Researcher: The target is a glyoxalase-like domain-containing protein from Actinomycetes.

Target sequence: MEVTFDAEDPSALAAFWSEFAGDEIELTFVWSDAPKIEKNRVHLDLASTSPENQADIVARALELGAEHADVGQRDVPWVVLRDPQGNEFCVLEPRPEYTGVVAAVVVDARDPLAAAQATGHPVVRSGDGFASVRPEAGGPWLEFVRTDDADPFANRVRVRWAAPVV

Starting minibinder: MRFDDETVKGLPDPPYLDESGERTVYPMVDDREQGDYRYHLEAELYFRDGKLTEVKLLRVELTPLPR

Predicted starting complex, target first:
Amino acid sequence: MEVTFDAEDPSALAAFWSEFAGDEIELTFVWSDAPKIEKNRVHLDLASTSPENQADIVARALELGAEHADVGQRDVPWVVLRDPQGNEFCVLEPRPEYTGVVAAVVVDARDPLAAAQATGHPVVRSGDGFASVRPEAGGPWLEFVRTDDADPFANRVRVRWAAPVV
Amino acid sequence: MRFDDETVKGLPDPPYLDESGERTVYPMVDDREQGDYRYHLEAELYFRDGKLTEVKLLRVELTPLPR
Repeated sequence: MEVTFDAEDPSALAAFWSEFAGDEIELTFVWSDAPKIEKNRVHLDLASTSPENQADIVARALELGAEHADVGQRDVPWVVLRDPQGNEFCVLEPRPEYTGVVAAVVVDARDPLAAAQATGHPVVRSGDGFASVRPEAGGPWLEFVRTDDADPFANRVRVRWAAPVV
Repeated sequence: MRFDDETVKGLPDPPYLDESGERTVYPMVDDREQGDYRYHLEAELYFRDGKLTEVKLLRVELTPLPR
């Protein structure tokens, strides 16, 4: 999978994400002077291996210029942050299904199941308001999560994936 | 780390033009130990008219060091 960020400062944003993204996805940072006005439709979920590791990732992110964020989440076991350019991301609690440092690339969708099916990859998980595919074995999940928002979000973060191999 | 003029001066590989001929591309490898980790970065830095316009992180690997 490849994730592309529009960035006011590609150097600074690339330096930030180089601390967290590992080698499971390619990250590209493209200069843009467009302001961020709305929530991004796409965000990254970072995995953790223990409650201590989750706290360490959050502390390191804050040290590097991230901030806590409130996007309407309530009593949840994960932490929502914004990167130094205001892009939302999450640091998940430890879960056994994640084998790398990036757990998932998450896309807000009106119809998560339809969006997951449209990738051409098998739907591996689905439930109330979500559906997930896994484009590469052992790699991060591509997860679609329901949004009721009628208007498009900011498209400052974008994801691309390979079509399935037959 | 930083992806600026000071960084590109220290890179061992020469820059090249991209397919359009309009951007200068600097390949970068950074391999060092930092804190409790081994850090390996492979990147490409794209300059147009002397300005950094794109950074591509091709590979980022953090390996825990043994205790």

Modeller: Every structure and outcome here is a computed prediction, with no experiment behind it.

Researcher: The binder's Leu52, on its third strand, rests against target Ser11. Is Leu52His an upgrade over the starting design?

Modeller: No, it's a large predicted downgrade, so the start remains the incumbent, the design each new mutant builds on. No reliable bound arrangement emerges. Polar, flat histidine may fit against the target's helix less well than leucine.

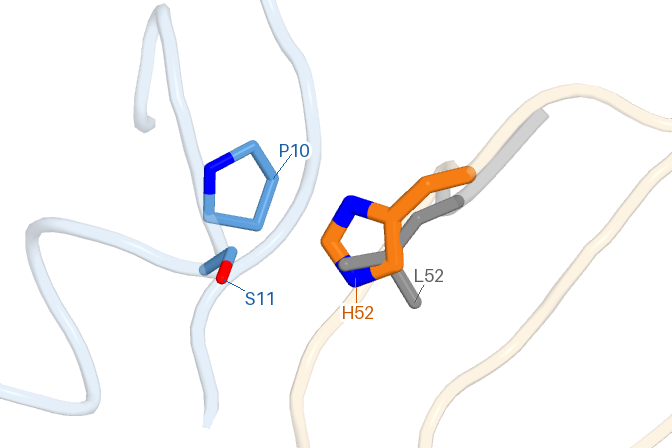
Leu52His overlaid on the earlier pose near target Pro10 and Ser11, with the old side chain gray, the new one orange and target residues blue. In every panel, a dashed line is a polar contact in that particular model; the text counts only contacts that most of the models share.

Researcher: Binder Glu54 lies against Thr28 and Val30 on a target strand. With Glu54Gln, is binding tightened or loosened?

Modeller: Seemingly neither, in the prediction, so Glu54 stays. Glutamine touches the same residues, suggesting that shape matters more here than charge.

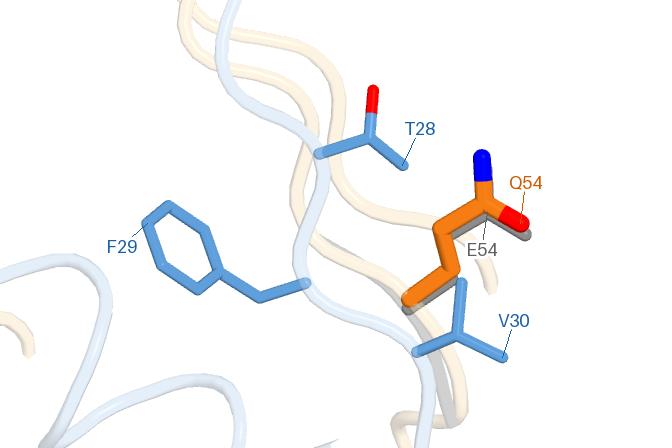
Glu54Gln beside target Thr28, Phe29 and Val30.

Researcher: Binder Val55 nestles against target Pro10 and Ala14, and its backbone hydrogen-bonds to that of target Phe29. Judge Val55Phe: does binding drop?

Modeller: Yes, predicted binding drops steeply, and the mutant cannot be placed with confidence. A phenyl ring is probably too bulky for this spot between the target's helix and strand.

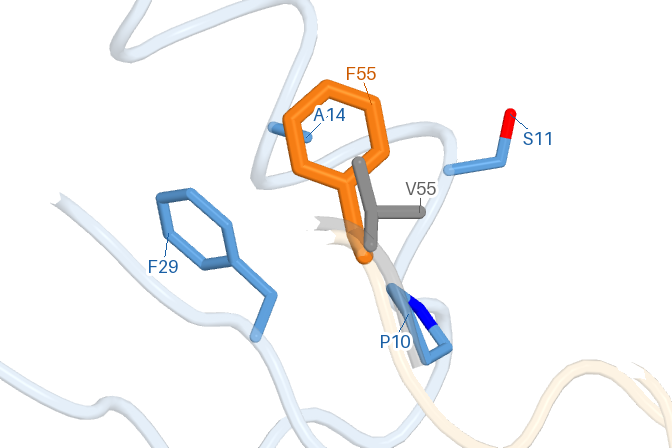
Val55Phe overlaid on the earlier pose among target Pro10, Ser11, Ala14 and Phe29.

Researcher: Met1, in a binder loop, just grazes target Ala15. Would Met1Val bind less well than the incumbent?

Modeller: Yes, far less well as modelled, with no dependable complex. Such a faint original contact doesn't explain so large a loss.

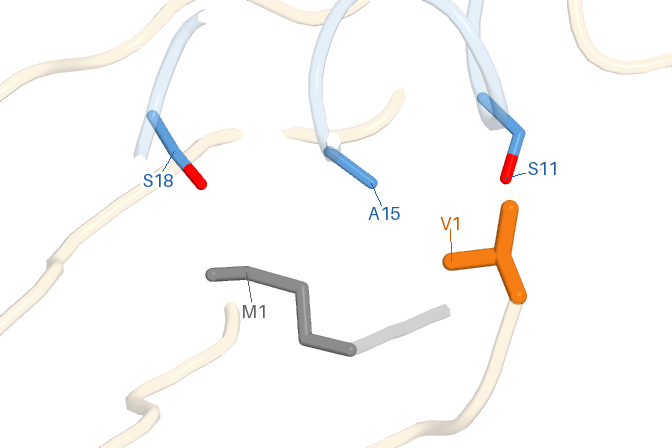
Met1Val overlaid on the earlier pose near target Ser11, Ala15 and Ser18.

Researcher: Met1Arg puts a charge at that same position by target Ala15. Is it true that binding would be unaffected?

Modeller: No, binding is expected to drop sharply. The placement is again uncertain and the cause unclear. The incumbent keeps methionine.

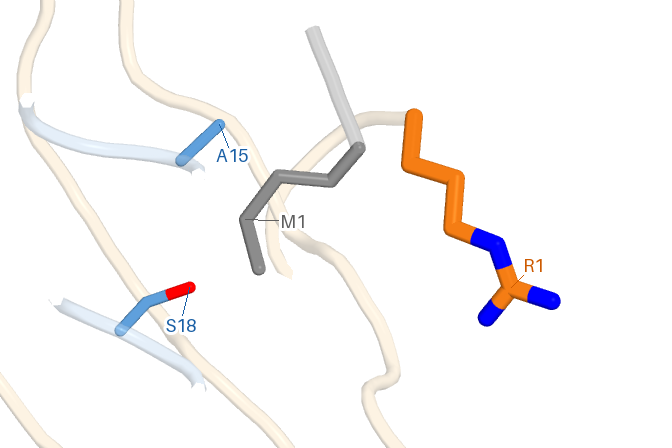
Met1Arg overlaid on the earlier pose near target Ala15 and Ser18.

Researcher: Phe3Met and Leu57Val come together. The binder's loop residue Phe3 covers target Ser11, Ala14 and Ala15, with a backbone hydrogen bond to Ser11. Its third-strand Leu57 contacts target Ala14, Ser18, Leu27 and Phe29, pairing backbones with Leu27. Would this mutant outcompete the incumbent?

Modeller: No, it is predicted to lose badly, with no convincing docked position. Both changes shrink hydrophobic side chains, which may leave gaps, but neither can be blamed alone.

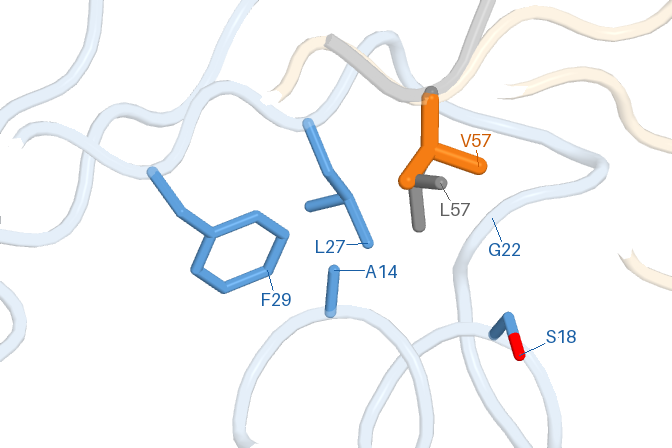
Leu57Val with target Ala14, Ser18, Leu27 and Phe29.

Researcher: Binder Leu62, on the third strand, brushes target Glu19. Is Leu62Phe, combined with Leu52His beside target Ser11, an upgrade?

Modeller: No, it's a severe computed downgrade, without a trustworthy bound structure. Leu52His does similar harm alone, so this says little about phenylalanine.

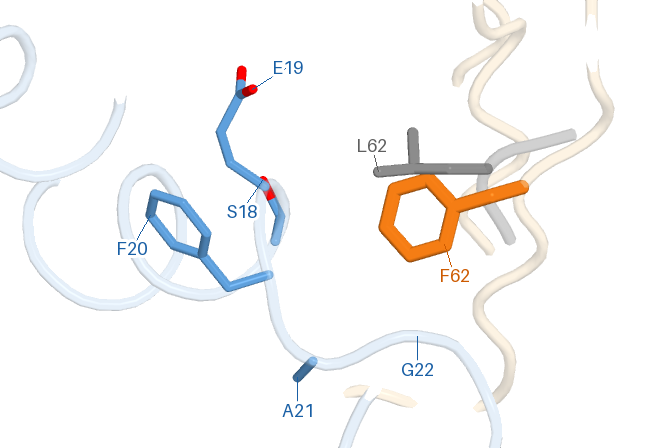
Leu62Phe overlaid on the earlier pose beside target Ser18 through Gly22.

Researcher: With Leu62Arg alone, replacing that light touch on target Glu19, is binding tightened or loosened?

Modeller: Tightened, by the look of the prediction, and this becomes the incumbent. Arginine hydrogen-bonds to the backbone of target Glu19 and Ala21, although binder Val60 eases off target Ser18. Carbonyl oxygens exposed at the end of a helix probably suit arginine's long, positive, hydrogen-donating side chain.

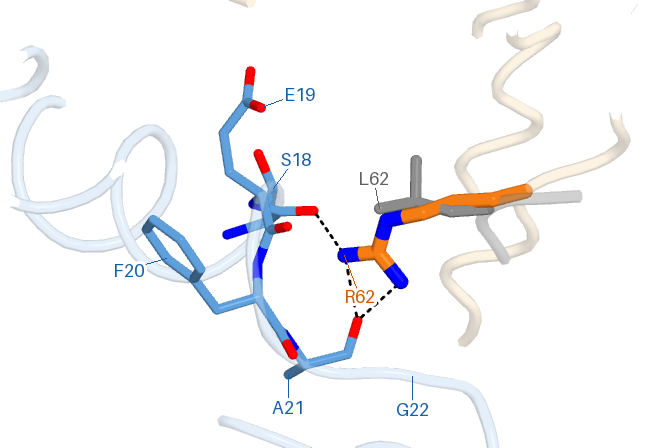
Leu62Arg beside target Ser18 through Gly22.

Researcher: Tyr39, on the binder's second strand, now only skims target Glu19. Judge Tyr39Phe: does binding drop?

Modeller: No, modelled binding holds steady, and Tyr39 stays. Phenylalanine makes no lasting contact, while binder Arg59 settles against target Asp23 and binder Val60 against target Ala21. The hydroxyl seems dispensable in this design.

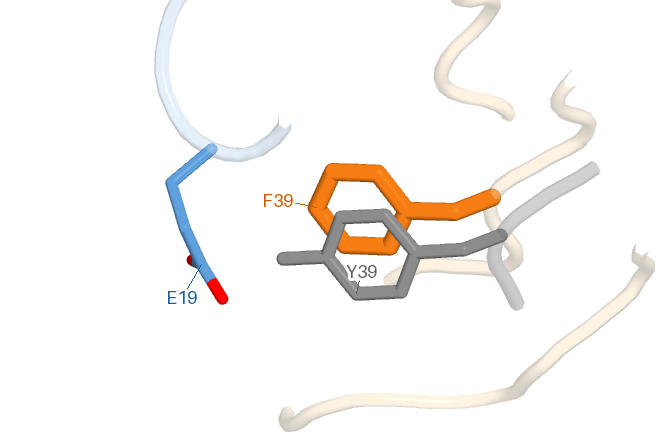
Tyr39Phe near target Glu19.

Researcher: Arg59, on the binder's third strand, hardly reaches target Asp23. Would Arg59Lys bind less well than the incumbent?

Modeller: No, about as well by prediction, so it isn't adopted. Lysine leans on Asp23, but binder Leu57 loses its contact with target Ala14, and binder Arg62 its bond to target Ala21. These shifts may cancel.

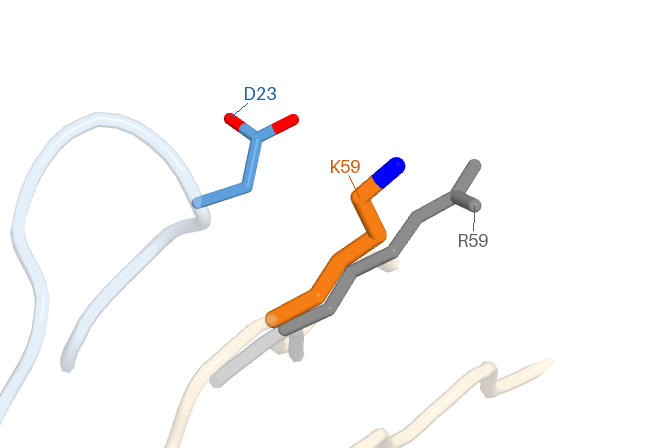
Arg59Lys near target Asp23.

Researcher: On the same strand, binder Lys51 lies against target Trp31. Is it true that Lys51Val would leave binding unaffected?

Modeller: Yes, essentially unaffected as computed, and Lys51 remains. The shorter valine has no stable target contact, while binder Glu61 gains one with target Asp23. The tryptophan contact appears nonessential.

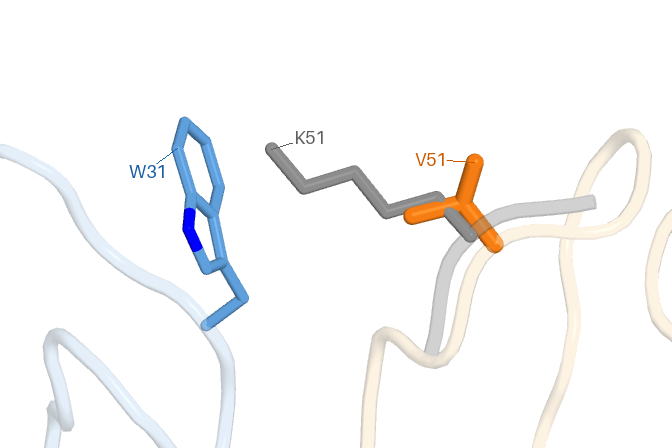
Lys51Val near target Trp31.

Researcher: Arg59Asn removes the positive charge that grazes target Asp23. Would it outcompete the incumbent?

Modeller: Plausibly not; they look evenly matched in the prediction, so Arg59 stays. Asparagine also grazes Asp23, and binder Leu57 loses its packing against target Leu27. With arginine, lysine and asparagine faring alike, this position seems tolerant.

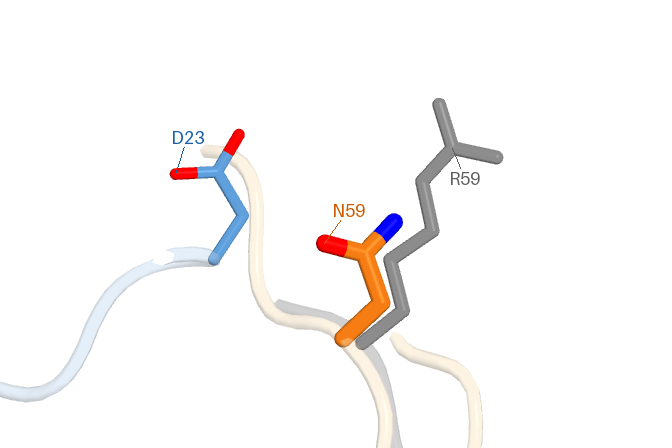
Arg59Asn near target Asp23.

Researcher: Gln34, on the binder's first strand, lightly touches the target's Glu19 and Arg60. Is Gln34Lys an upgrade?

Modeller: No, it's a predicted sideways move and isn't kept. Lysine brings its positive charge near target Arg60, while binder Arg59 gains contact with target Asp23. Any repulsion is presumably small or offset.

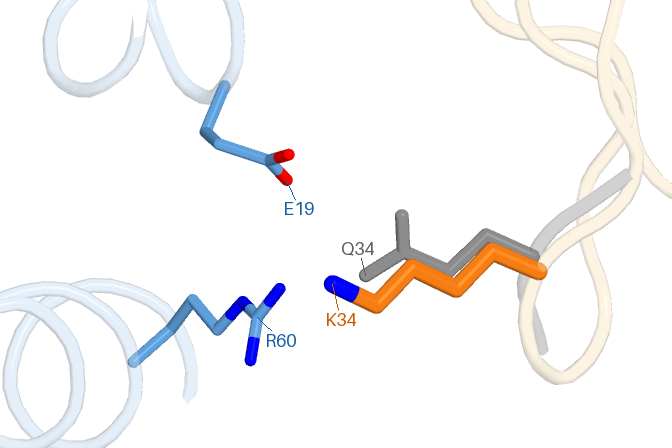
Gln34Lys with target Glu19 and Arg60.

Researcher: Binder Lys56, on the third strand, rests on target Thr28. With Lys56Ser, is binding tightened or loosened?

Modeller: Greatly loosened, going by the prediction, with no credible bound arrangement. Serine is shorter and may support the strand less well between binder Val55 and Leu57, so the cause could go beyond the Thr28 contact.

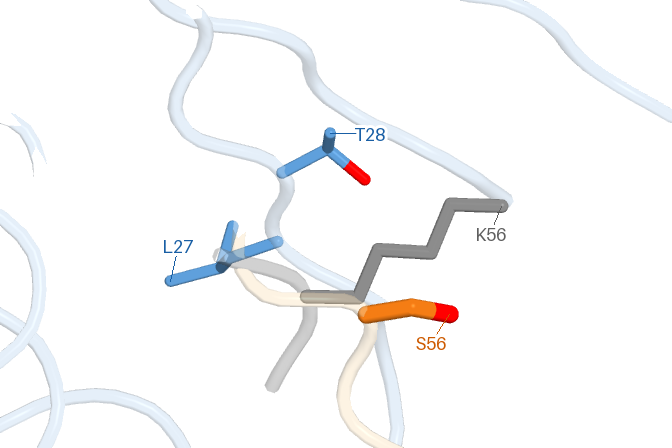
Lys56Ser overlaid on the earlier pose beside target Leu27 and Thr28.

Researcher: Further along, binder Val60 has only glancing contact with target Ser18, Ala21, Gly22 and Asp23. Judge Val60Glu: does binding drop?

Modeller: Yes, computed binding drops. Glutamate presses against target Ser18, Ala21 and Gly22 and hydrogen-bonds to Ala21's backbone. However, binder Arg62 loses its own bond there, and binder Lys56 leaves target Thr28. A negative charge near target Glu19 and Asp23 may cost more than the added contacts repay.

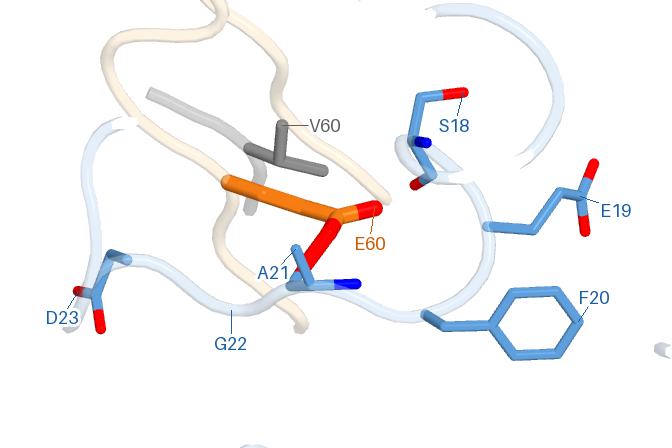
Val60Glu beside target Ser18 through Asp23.

Researcher: Glu22, in a binder loop, has no persistent contact with the target. Would Glu22Arg bind less well than the incumbent?

Modeller: No, it is expected to bind about as well, and Glu22 stays. Arginine finds no partner either, so the charge reversal is probably too remote to matter.

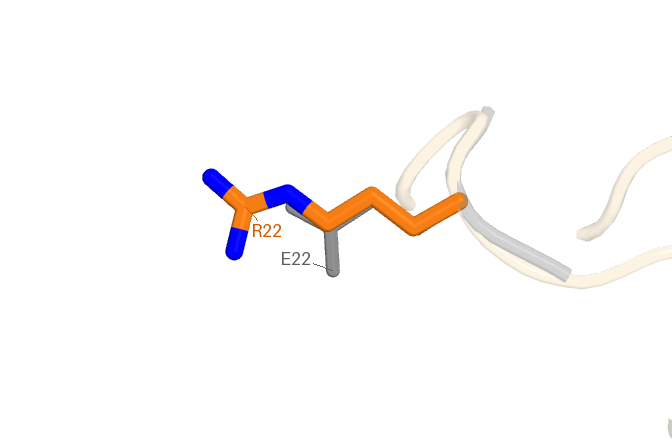
Glu22Arg, with no target residue near enough to draw.

Researcher: Arg32, on the binder's first strand, forms a salt bridge with target Glu19. Is it true that Arg32Tyr would leave binding unaffected?

Modeller: No, predicted binding rises, making this the incumbent, with Arg62 retained. Tyrosine merely brushes target Ser18. Binder Glu61 gains contact with target Asp23, and binder Lys56 loses contact with target Thr28. These contacts don't explain the gain, though exposed salt bridges often contribute little because water competes for both charges.

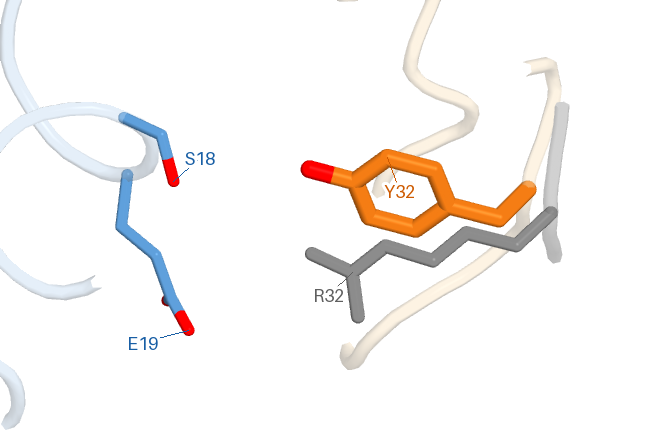
Arg32Tyr near target Ser18 and Glu19.

Researcher: Now Met1Val comes with Thr53Val. Binder Met1 grazes target Ala15, and Thr53, on the binder's third strand, pairs backbones with target Trp31. Would this mutant outcompete the incumbent?

Modeller: Yes, the prediction suggests it would, and both changes carry forward. Val1 skims target Ala15 and Ser18, and Val53 keeps the backbone bond. Valine favors strands and might steady that pairing, but Thr53Val is never seen alone. Met1Val by itself is very damaging in the starting design, so its effect may depend on context.

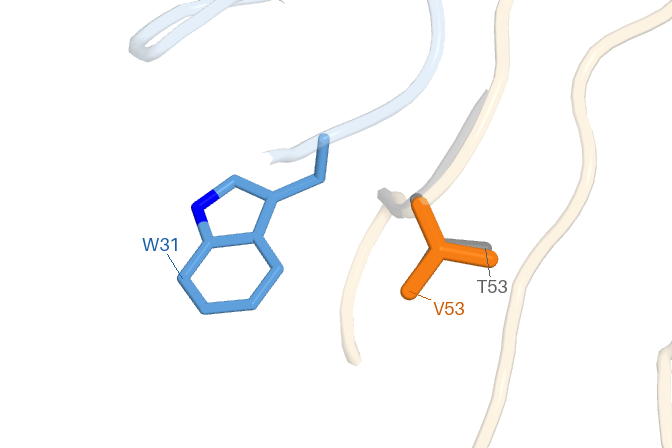
Thr53Val beside target Trp31.

Researcher: Binder Gln34 now hydrogen-bonds to target Glu19, and binder Arg62 to that residue's backbone. Is Gln34Tyr with Arg62Leu an upgrade?

Modeller: No, it's a large modelled downgrade, with no reliable placement. Leucine's side chain cannot hydrogen-bond, and tyrosine may not reproduce glutamine's bond. The hold on Glu19 plausibly suffers, though the two effects can't be separated.

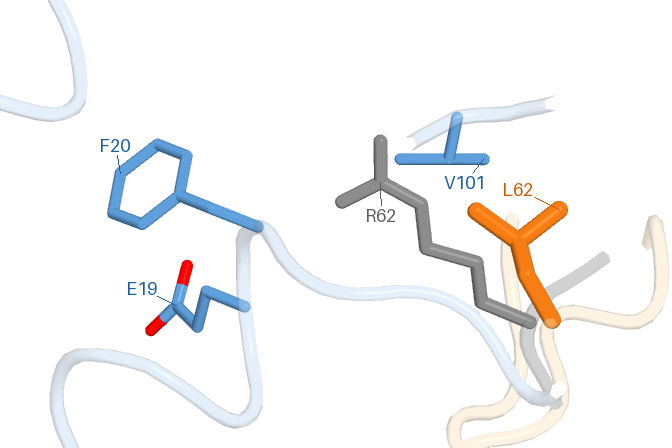
Arg62Leu overlaid on the earlier pose near target Glu19, Phe20 and Val101.

Researcher: Which design is best overall?

Modeller: The one carrying Met1Val, Arg32Tyr, Thr53Val and Leu62Arg. It is predicted to bind far better than the start, through a confidently modelled interface.

Final sequence: VRFDDETVKGLPDPPYLDESGERTVYPMVDDYEQGDYRYHLEAELYFRDGKLVEVKLLRVERTPLPR

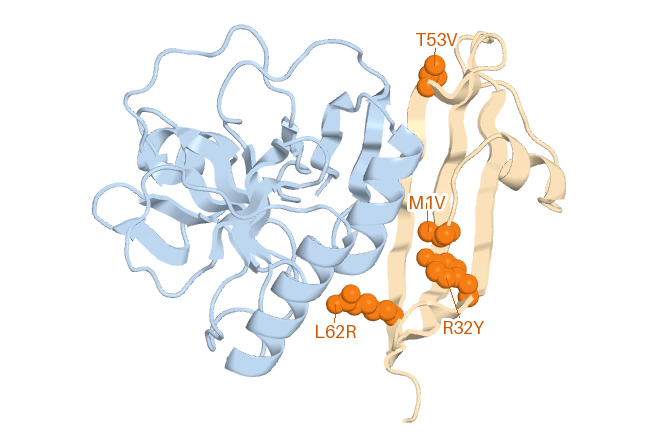
The whole final complex, with the target pale blue, the binder pale orange and side chains that differ from the start as orange spheres.

Researcher: What does this target want from a binder?

Modeller: The predictions favor a strand that pairs with the target's own. Binder Val53, Val55 and Leu57 make backbone hydrogen bonds with target Trp31, Phe29 and Leu27, and binder Val60 extends the pairing to Asp23 in a target loop.

Against the target's helix, they favor fitted hydrophobic side chains: the binder's Phe3, Leu52, compact Val55 and Leu57. At the helix's end they favor a hydrogen-bond donor, binder Arg62, reaching the backbone of target Glu19, a residue that binder Gln34 also engages. Tyrosine is preferred to arginine at binder position 32, while valines at 1 and 53 are supported only as a pair.

Binder positions 22, 39, 51, 54 and 59 tolerate the changes tried. The predictions argue against histidine at 52, a bulky ring at 55, serine at 56, an acid at 60, changing Met1 alone in the starting design, shrinking Phe3 and Leu57 together, or replacing both Gln34 and Arg62 with more hydrophobic residues.